# Substitutions in an antibody against thymidylate kinase

The antibody Fv studied here covers a surface of helices and loops on thymidylate kinase from the Patescibacteria group, where hydrophobic and charged side chains mingle. All structures and outcomes come from computational prediction, with no laboratory measurement of binding.

Target sequence: MKKGVLISFEGGEGSGKTVQIKRLRDRLTKAGKDVVVVREPGGTVISEQIREVLLSPKNIGMAYTTEVLLFQAARAQIFREIVLPSLAAGKVVLMDRSRDSSTVYQGMVRGFGVDLIEGLNELSTKKTYPDLTFLLDVPVETGLERRNHTSKMDRLDMEAREFHEQVRRGYLTLARKNDHHRWVIINSQQSIDAISERIRDEVRARKIV

Starting design: VH: EVQLVESGGGLIQPGGSLRLSCAASGFTINRNTMSWVRQAPGKGLEWVSVIIVDEYTRYADSVKGRFTISRDNSKNTLYLQMSSLRAEDTAVYYCARIVFLPDLYWGQGTMVTVSS VL: DIQMTQSPFTLSASVGDRVTITCRASQSISGALNWYQQKPGKAPKLLIYAADALESGVPSRFSGSESGTDFTLTISSLQPEDFATYYCQQSYSQPQTFGQGTKVEIK

Numbering runs sequentially along each chain, without a standard antibody scheme. Each mutant is made from, and compared with, the current lead, initially the starting design.

## Light-chain Y49L

Problem: What does the framework substitution Y49L do?

Solution: The mutant underperforms in silico. Tyrosine only grazes target R169, whereas leucine packs against it, so the contacts do not explain the setback.

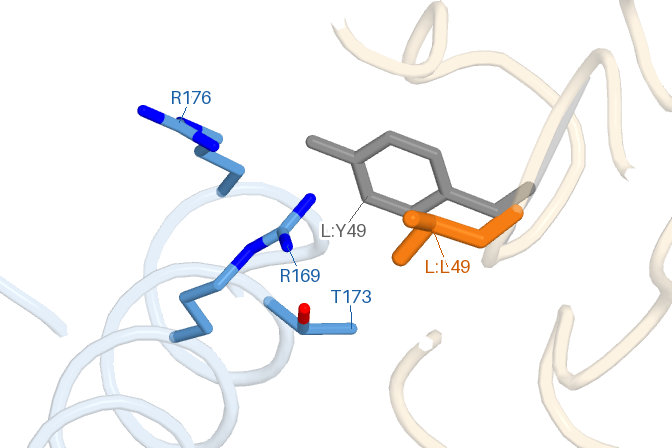
Light-chain Y49L with target R169, T173 and R176, showing the old side chain in gray, the new in orange and target residues in blue. Throughout, dashed lines are the polar contacts of just the one model drawn; a bond that most other predictions lack is treated as absent in the text.

## Light-chain Q94S

Problem: How does Q94S in CDR-L3 fare?

Solution: It underperforms badly in silico. Glutamine hydrogen-bonds to the backbone of target G111, and serine may be too short to reach it, though the mutant yields no reliable pose to inspect.

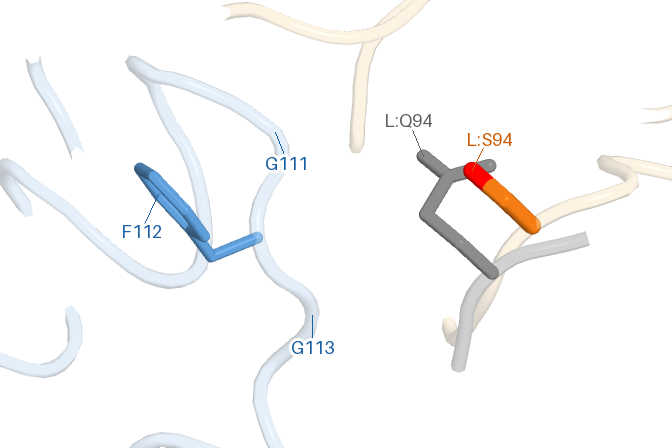
Light-chain Q94S with target G111, F112 and G113.

## Light-chain E55H

Problem: What follows from E55H in CDR-L2?

Solution: In silico, the mutant greatly underperforms. Glutamate forms a salt bridge with target R169, which a largely neutral histidine presumably cannot replace. The mutant's pose is uncertain.

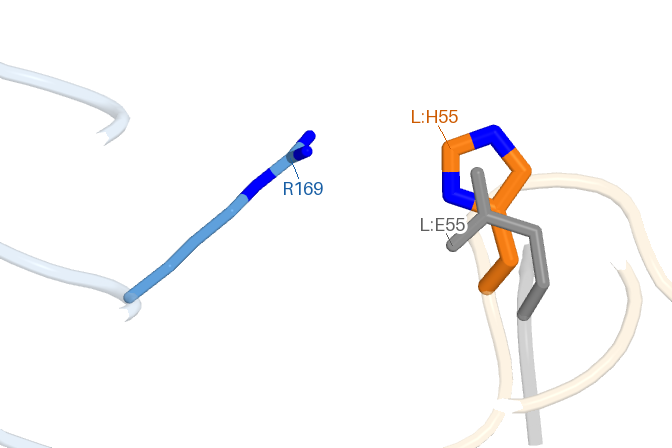
Light-chain E55H with target R169.

## Heavy-chain F27V and R97F

Problem: How do F27V in CDR-H1 and R97F in CDR-H3 perform together?

Solution: The pair underperforms in silico, with no dependable pose. F27 hardly meets target E159, while R97 forms a salt bridge with target E162. Losing that charge is a plausible cause, but neither substitution is tested alone.

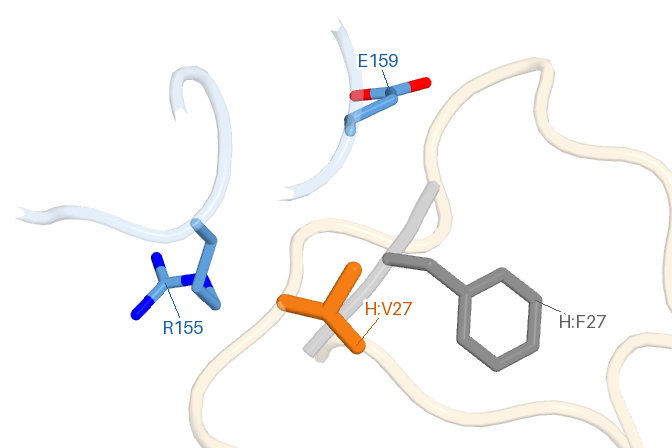
Heavy-chain F27V with target R155 and E159.

## Heavy-chain I52L and V53F

Problem: What happens when CDR-H2 takes both I52L and V53F?

Solution: This mutant underperforms by a wide margin in silico. Both original residues rest against target F112, and V53 also against target Y64. Altered branching and extra bulk may spoil that fit, although the mutant cannot be placed with confidence.

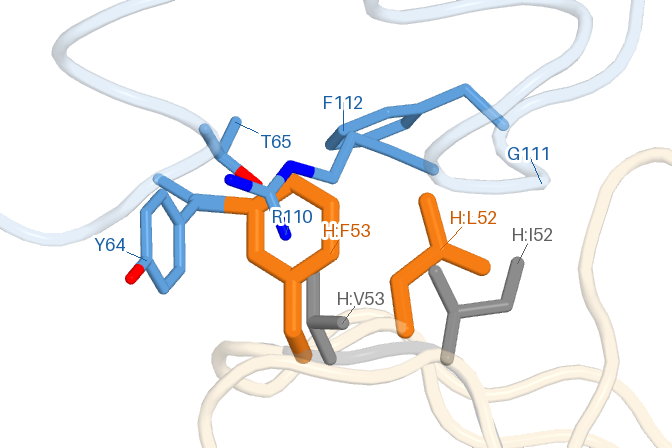
Heavy-chain I52L and V53F with target Y64, R110 and F112.

## Heavy-chain T33V and F100L

Problem: What comes of T33V in CDR-H1 with F100L in CDR-H3?

Solution: Together they underperform in silico. Valine trades threonine's hydrogen bond to the target R110 backbone for packing on target G111. Leucine keeps phenylalanine's contact with target M108 but loses T173, and light-chain Y92 loses its backbone bond to target D115. Either substitution could be responsible.

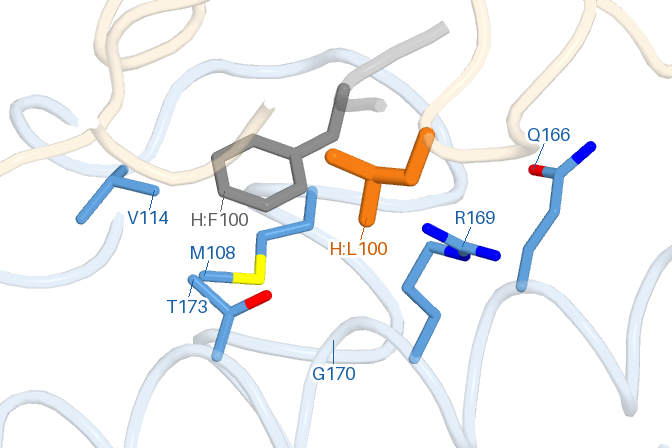
Heavy-chain F100L with target M108, R169 and T173.

## Heavy-chain V99F and P102A

Problem: How does CDR-H3 respond to V99F and P102A?

Solution: The mutant greatly outperforms the starting design in silico and becomes the current lead. Valine only brushes target Q166, but phenylalanine lies across target E162, E165, Q166 and R169, whose carbon stems can support a ring. Position 102 makes no stable contact either way, though removing proline may relax the loop, so credit cannot be divided.

Heavy-chain F100 gains a backbone hydrogen bond to target Q166, and heavy-chain I52 and V53 add packing. The T33 bond to R110 and the F100 contact with T173 disappear here too, suggesting neither is essential.

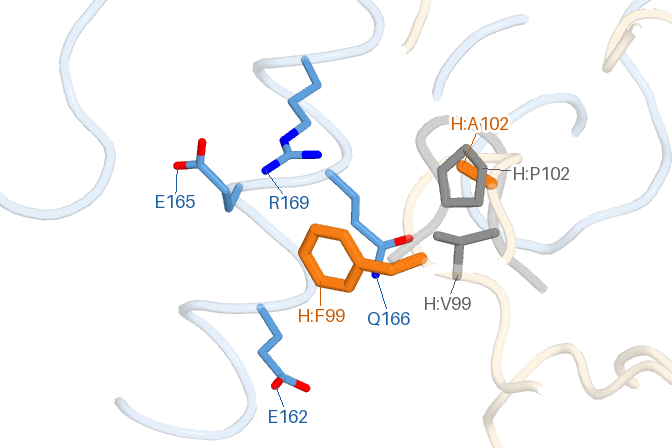
Heavy-chain V99F and P102A with target E162, E165, Q166 and R169.

## Heavy-chain R58F and light-chain G31Y

Problem: What is the effect of R58F in CDR-H2 with G31Y in CDR-L1?

Solution: The combination outperforms the current lead in silico, and both substitutions are kept. Neither R58, F58 nor G31 holds a steady target contact, but Y31 packs against target M108, T173, L174 and K177. Heavy-chain Y56 gains a hydrogen bond to target T65, while light-chain S30 leaves K177. Covering that largely nonpolar patch probably helps, though G31Y is not tested separately.

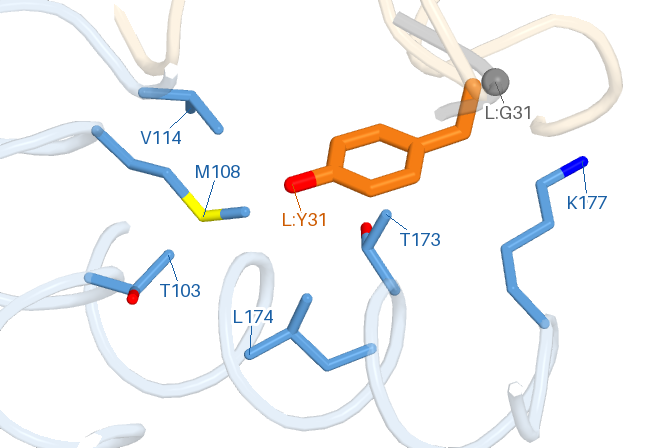
Light-chain G31Y with target M108, T173, L174 and K177.

## Light-chain S91G

Problem: Does S91G in CDR-L3 make a difference?

Solution: The mutant roughly matches the current lead in silico and is not kept. Neither residue consistently touches the target, and heavy-chain F99 loses target E165 at no evident cost.

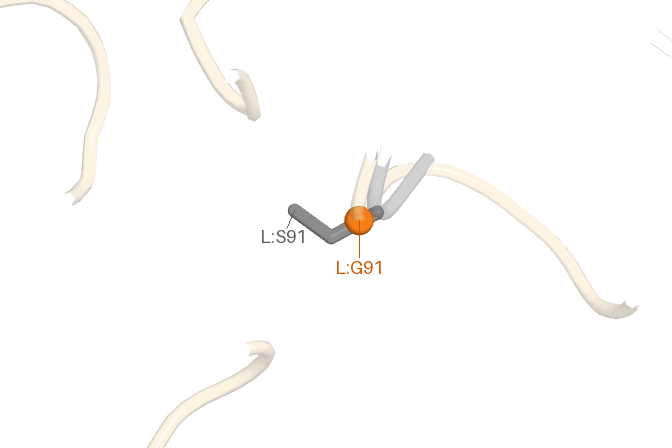
Light-chain S91G, with no target residue near enough to draw.

## Light-chain Y92F

Problem: And what about Y92F, also in CDR-L3?

Solution: Performance in silico is about level, so tyrosine stays. Y92 packs on target V114 and D115 and hydrogen-bonds to D115, while phenylalanine retains only the D115 packing. Heavy-chain T28 also loses a backbone bond to target E159. The hydroxyl appears dispensable.

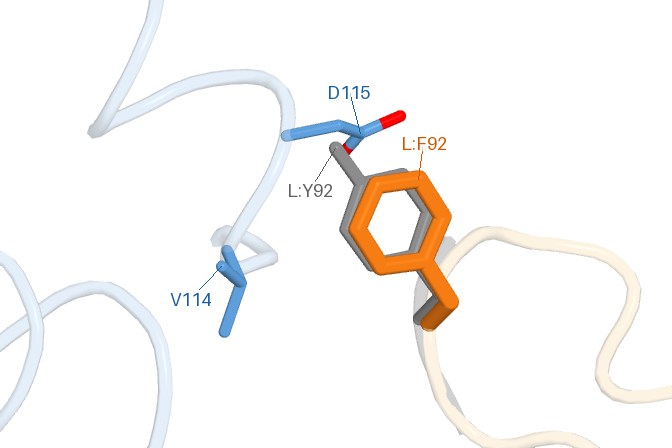
Light-chain Y92F with target V114 and D115.

## Heavy-chain T33Y and F99H

Problem: Where do T33Y in CDR-H1 and F99H in CDR-H3 take the design?

Solution: It underperforms severely in silico, with no trustworthy pose. T33 only skims target R110 and G111, while F99 packs along the helix bearing target Q166. Tyrosine might crowd the interface, or the more polar histidine might pack poorly.

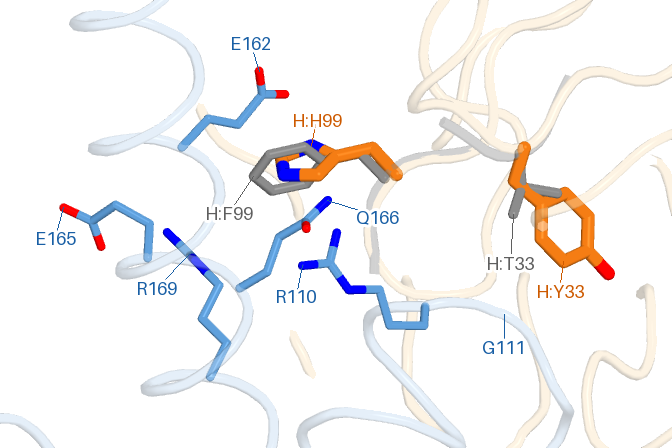
Heavy-chain T33Y and F99H with target R110, G111, E162 and Q166.

## Light-chain A32F

Problem: How does the lone substitution A32F in CDR-L1 compare?

Solution: It outperforms in silico and becomes the current lead. Alanine makes no lasting contact, whereas phenylalanine reaches target M108 and V114, likely burying hydrophobic surface. Backbone hydrogen bonds form from light-chain Y92 to target V114 and D115, and from light-chain A50 to target K177. Heavy-chain Y56 gives up its contacts with target T65 and F112.

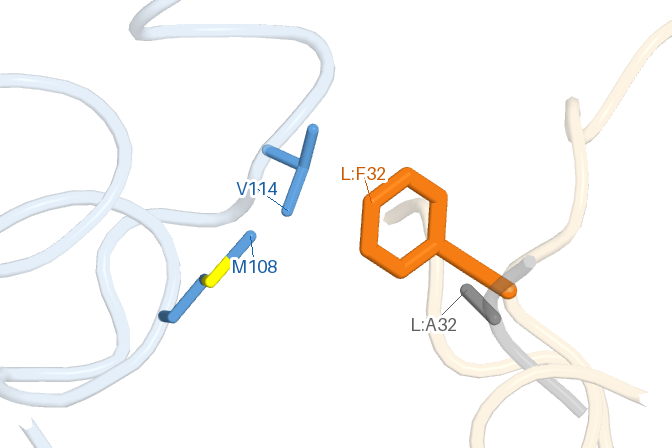
Light-chain A32F with target M108 and V114.

## Heavy-chain F100W and light-chain S93E

Problem: What results from F100W in CDR-H3 with S93E in CDR-L3?

Solution: In silico, this pair underperforms drastically. Tryptophan keeps target M108 and G170 and adds T173, but loses R169 and the backbone bond to Q166. Glutamate forfeits serine's hydrogen bond to target D115. Light-chain F32 and Y92 also slip from target M108 and V114, respectively. Excess bulk, repulsion from D115, or both could be at work.

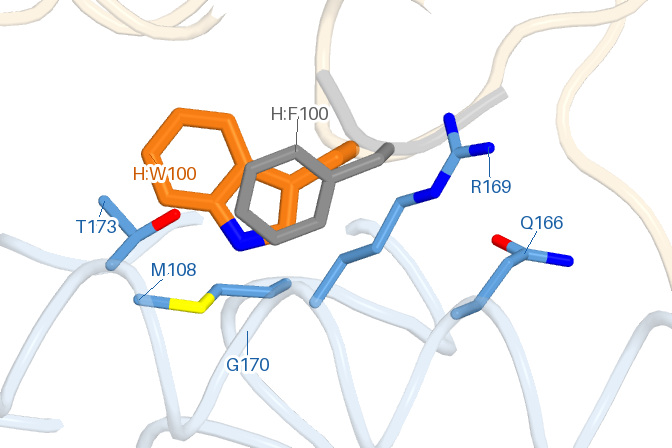
Heavy-chain F100W with target M108, Q166, G170 and T173.

## Light-chain S93R

Problem: How does S93R in CDR-L3 perform by itself?

Solution: It runs about even with the current lead in silico, and serine remains. Arginine replaces the hydrogen bond to target D115 with packing and a salt bridge. The cost of desolvating and ordering a long, charged side chain may cancel the benefit.

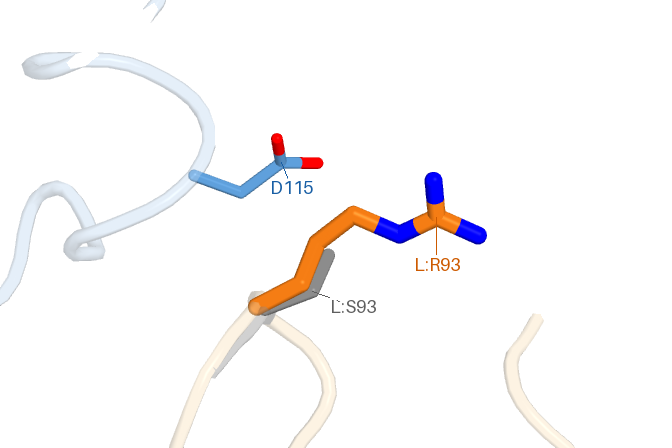
Light-chain S93R with target D115.

## Heavy-chain V53F

Problem: What does V53F in CDR-H2 do alone?

Solution: The single mutant underperforms in silico. Valine packs on target Y64, R110 and F112, but phenylalanine loses F112. Heavy-chain D54 also loses its packing on target A63 and Y64 and its bond to the Y64 backbone. Despite gains elsewhere, the ring seems too large for this site.

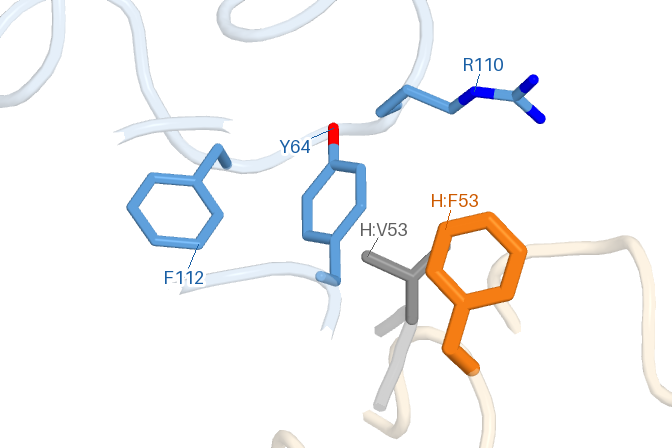
Heavy-chain V53F with target Y64, R110 and F112.

## Light-chain Y49W and D52G

Problem: How does framework Y49W combine with D52G in CDR-L2?

Solution: The mutant underperforms in silico and is set aside. Tryptophan packs on target R169, as tyrosine does in the current lead. Glycine removes aspartate's salt bridge to target K177, and light-chain A50 loses its backbone bond there. Although light-chain E66 pairs with K177 instead, those losses may be the cause; tryptophan's share is unknown.

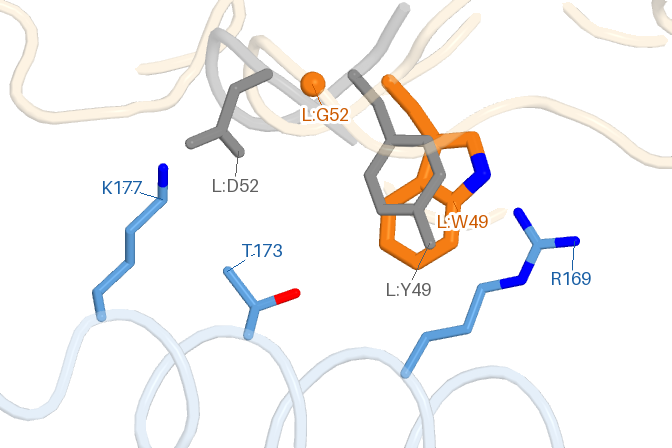
Light-chain Y49W and D52G with target R169, T173 and K177.

## What this target wants

The best design carries heavy-chain R58F, V99F and P102A with light-chain G31Y and A32F. It far outperforms the start in silico, with a confidently predicted interface.

Final design: VH: EVQLVESGGGLIQPGGSLRLSCAASGFTINRNTMSWVRQAPGKGLEWVSVIIVDEYTFYADSVKGRFTISRDNSKNTLYLQMSSLRAEDTAVYYCARIFFLADLYWGQGTMVTVSS VL: DIQMTQSPFTLSASVGDRVTITCRASQSISYFLNWYQQKPGKAPKLLIYAADALESGVPSRFSGSESGTDFTLTISSLQPEDFATYYCQQSYSQPQTFGQGTKVEIK

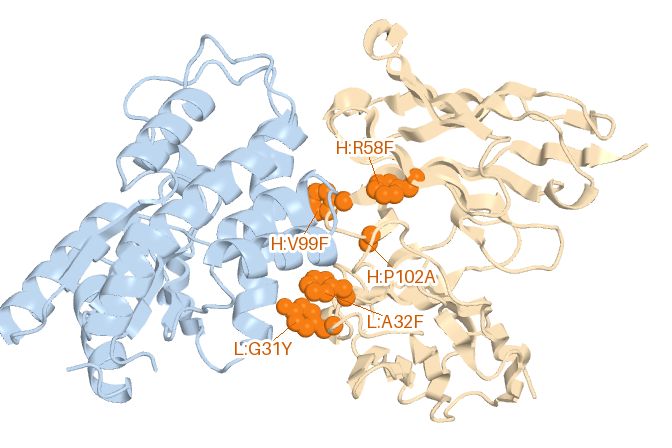
The final complex, with the target pale blue, the binder pale orange and side chains that differ from the start as orange spheres.

The predictions favor aromatic rings at heavy-chain 99 and 100, against the target's Q166 helix and M108, and at light-chain 31 and 32, against target T173, K177, M108 and V114. Only A32F shows its benefit in isolation. Near target Y64 and F112, they favor compact, branched heavy-chain I52 and V53, with neighboring D54 hydrogen-bonding to the target backbone.

Among polar contacts, they favor light-chain Q94 reaching target G111 and light-chain E55 pairing with target R169. More tentatively, they support light-chain D52 opposite target K177 and heavy-chain R97 opposite target E162. Light-chain 91 to 93 tolerate some variation.

They argue against shortening light-chain Q94, neutralizing light-chain E55, putting leucine at light-chain 49, enlarging heavy-chain V53 and, less certainly, replacing heavy-chain F100 or placing an acid beside target D115.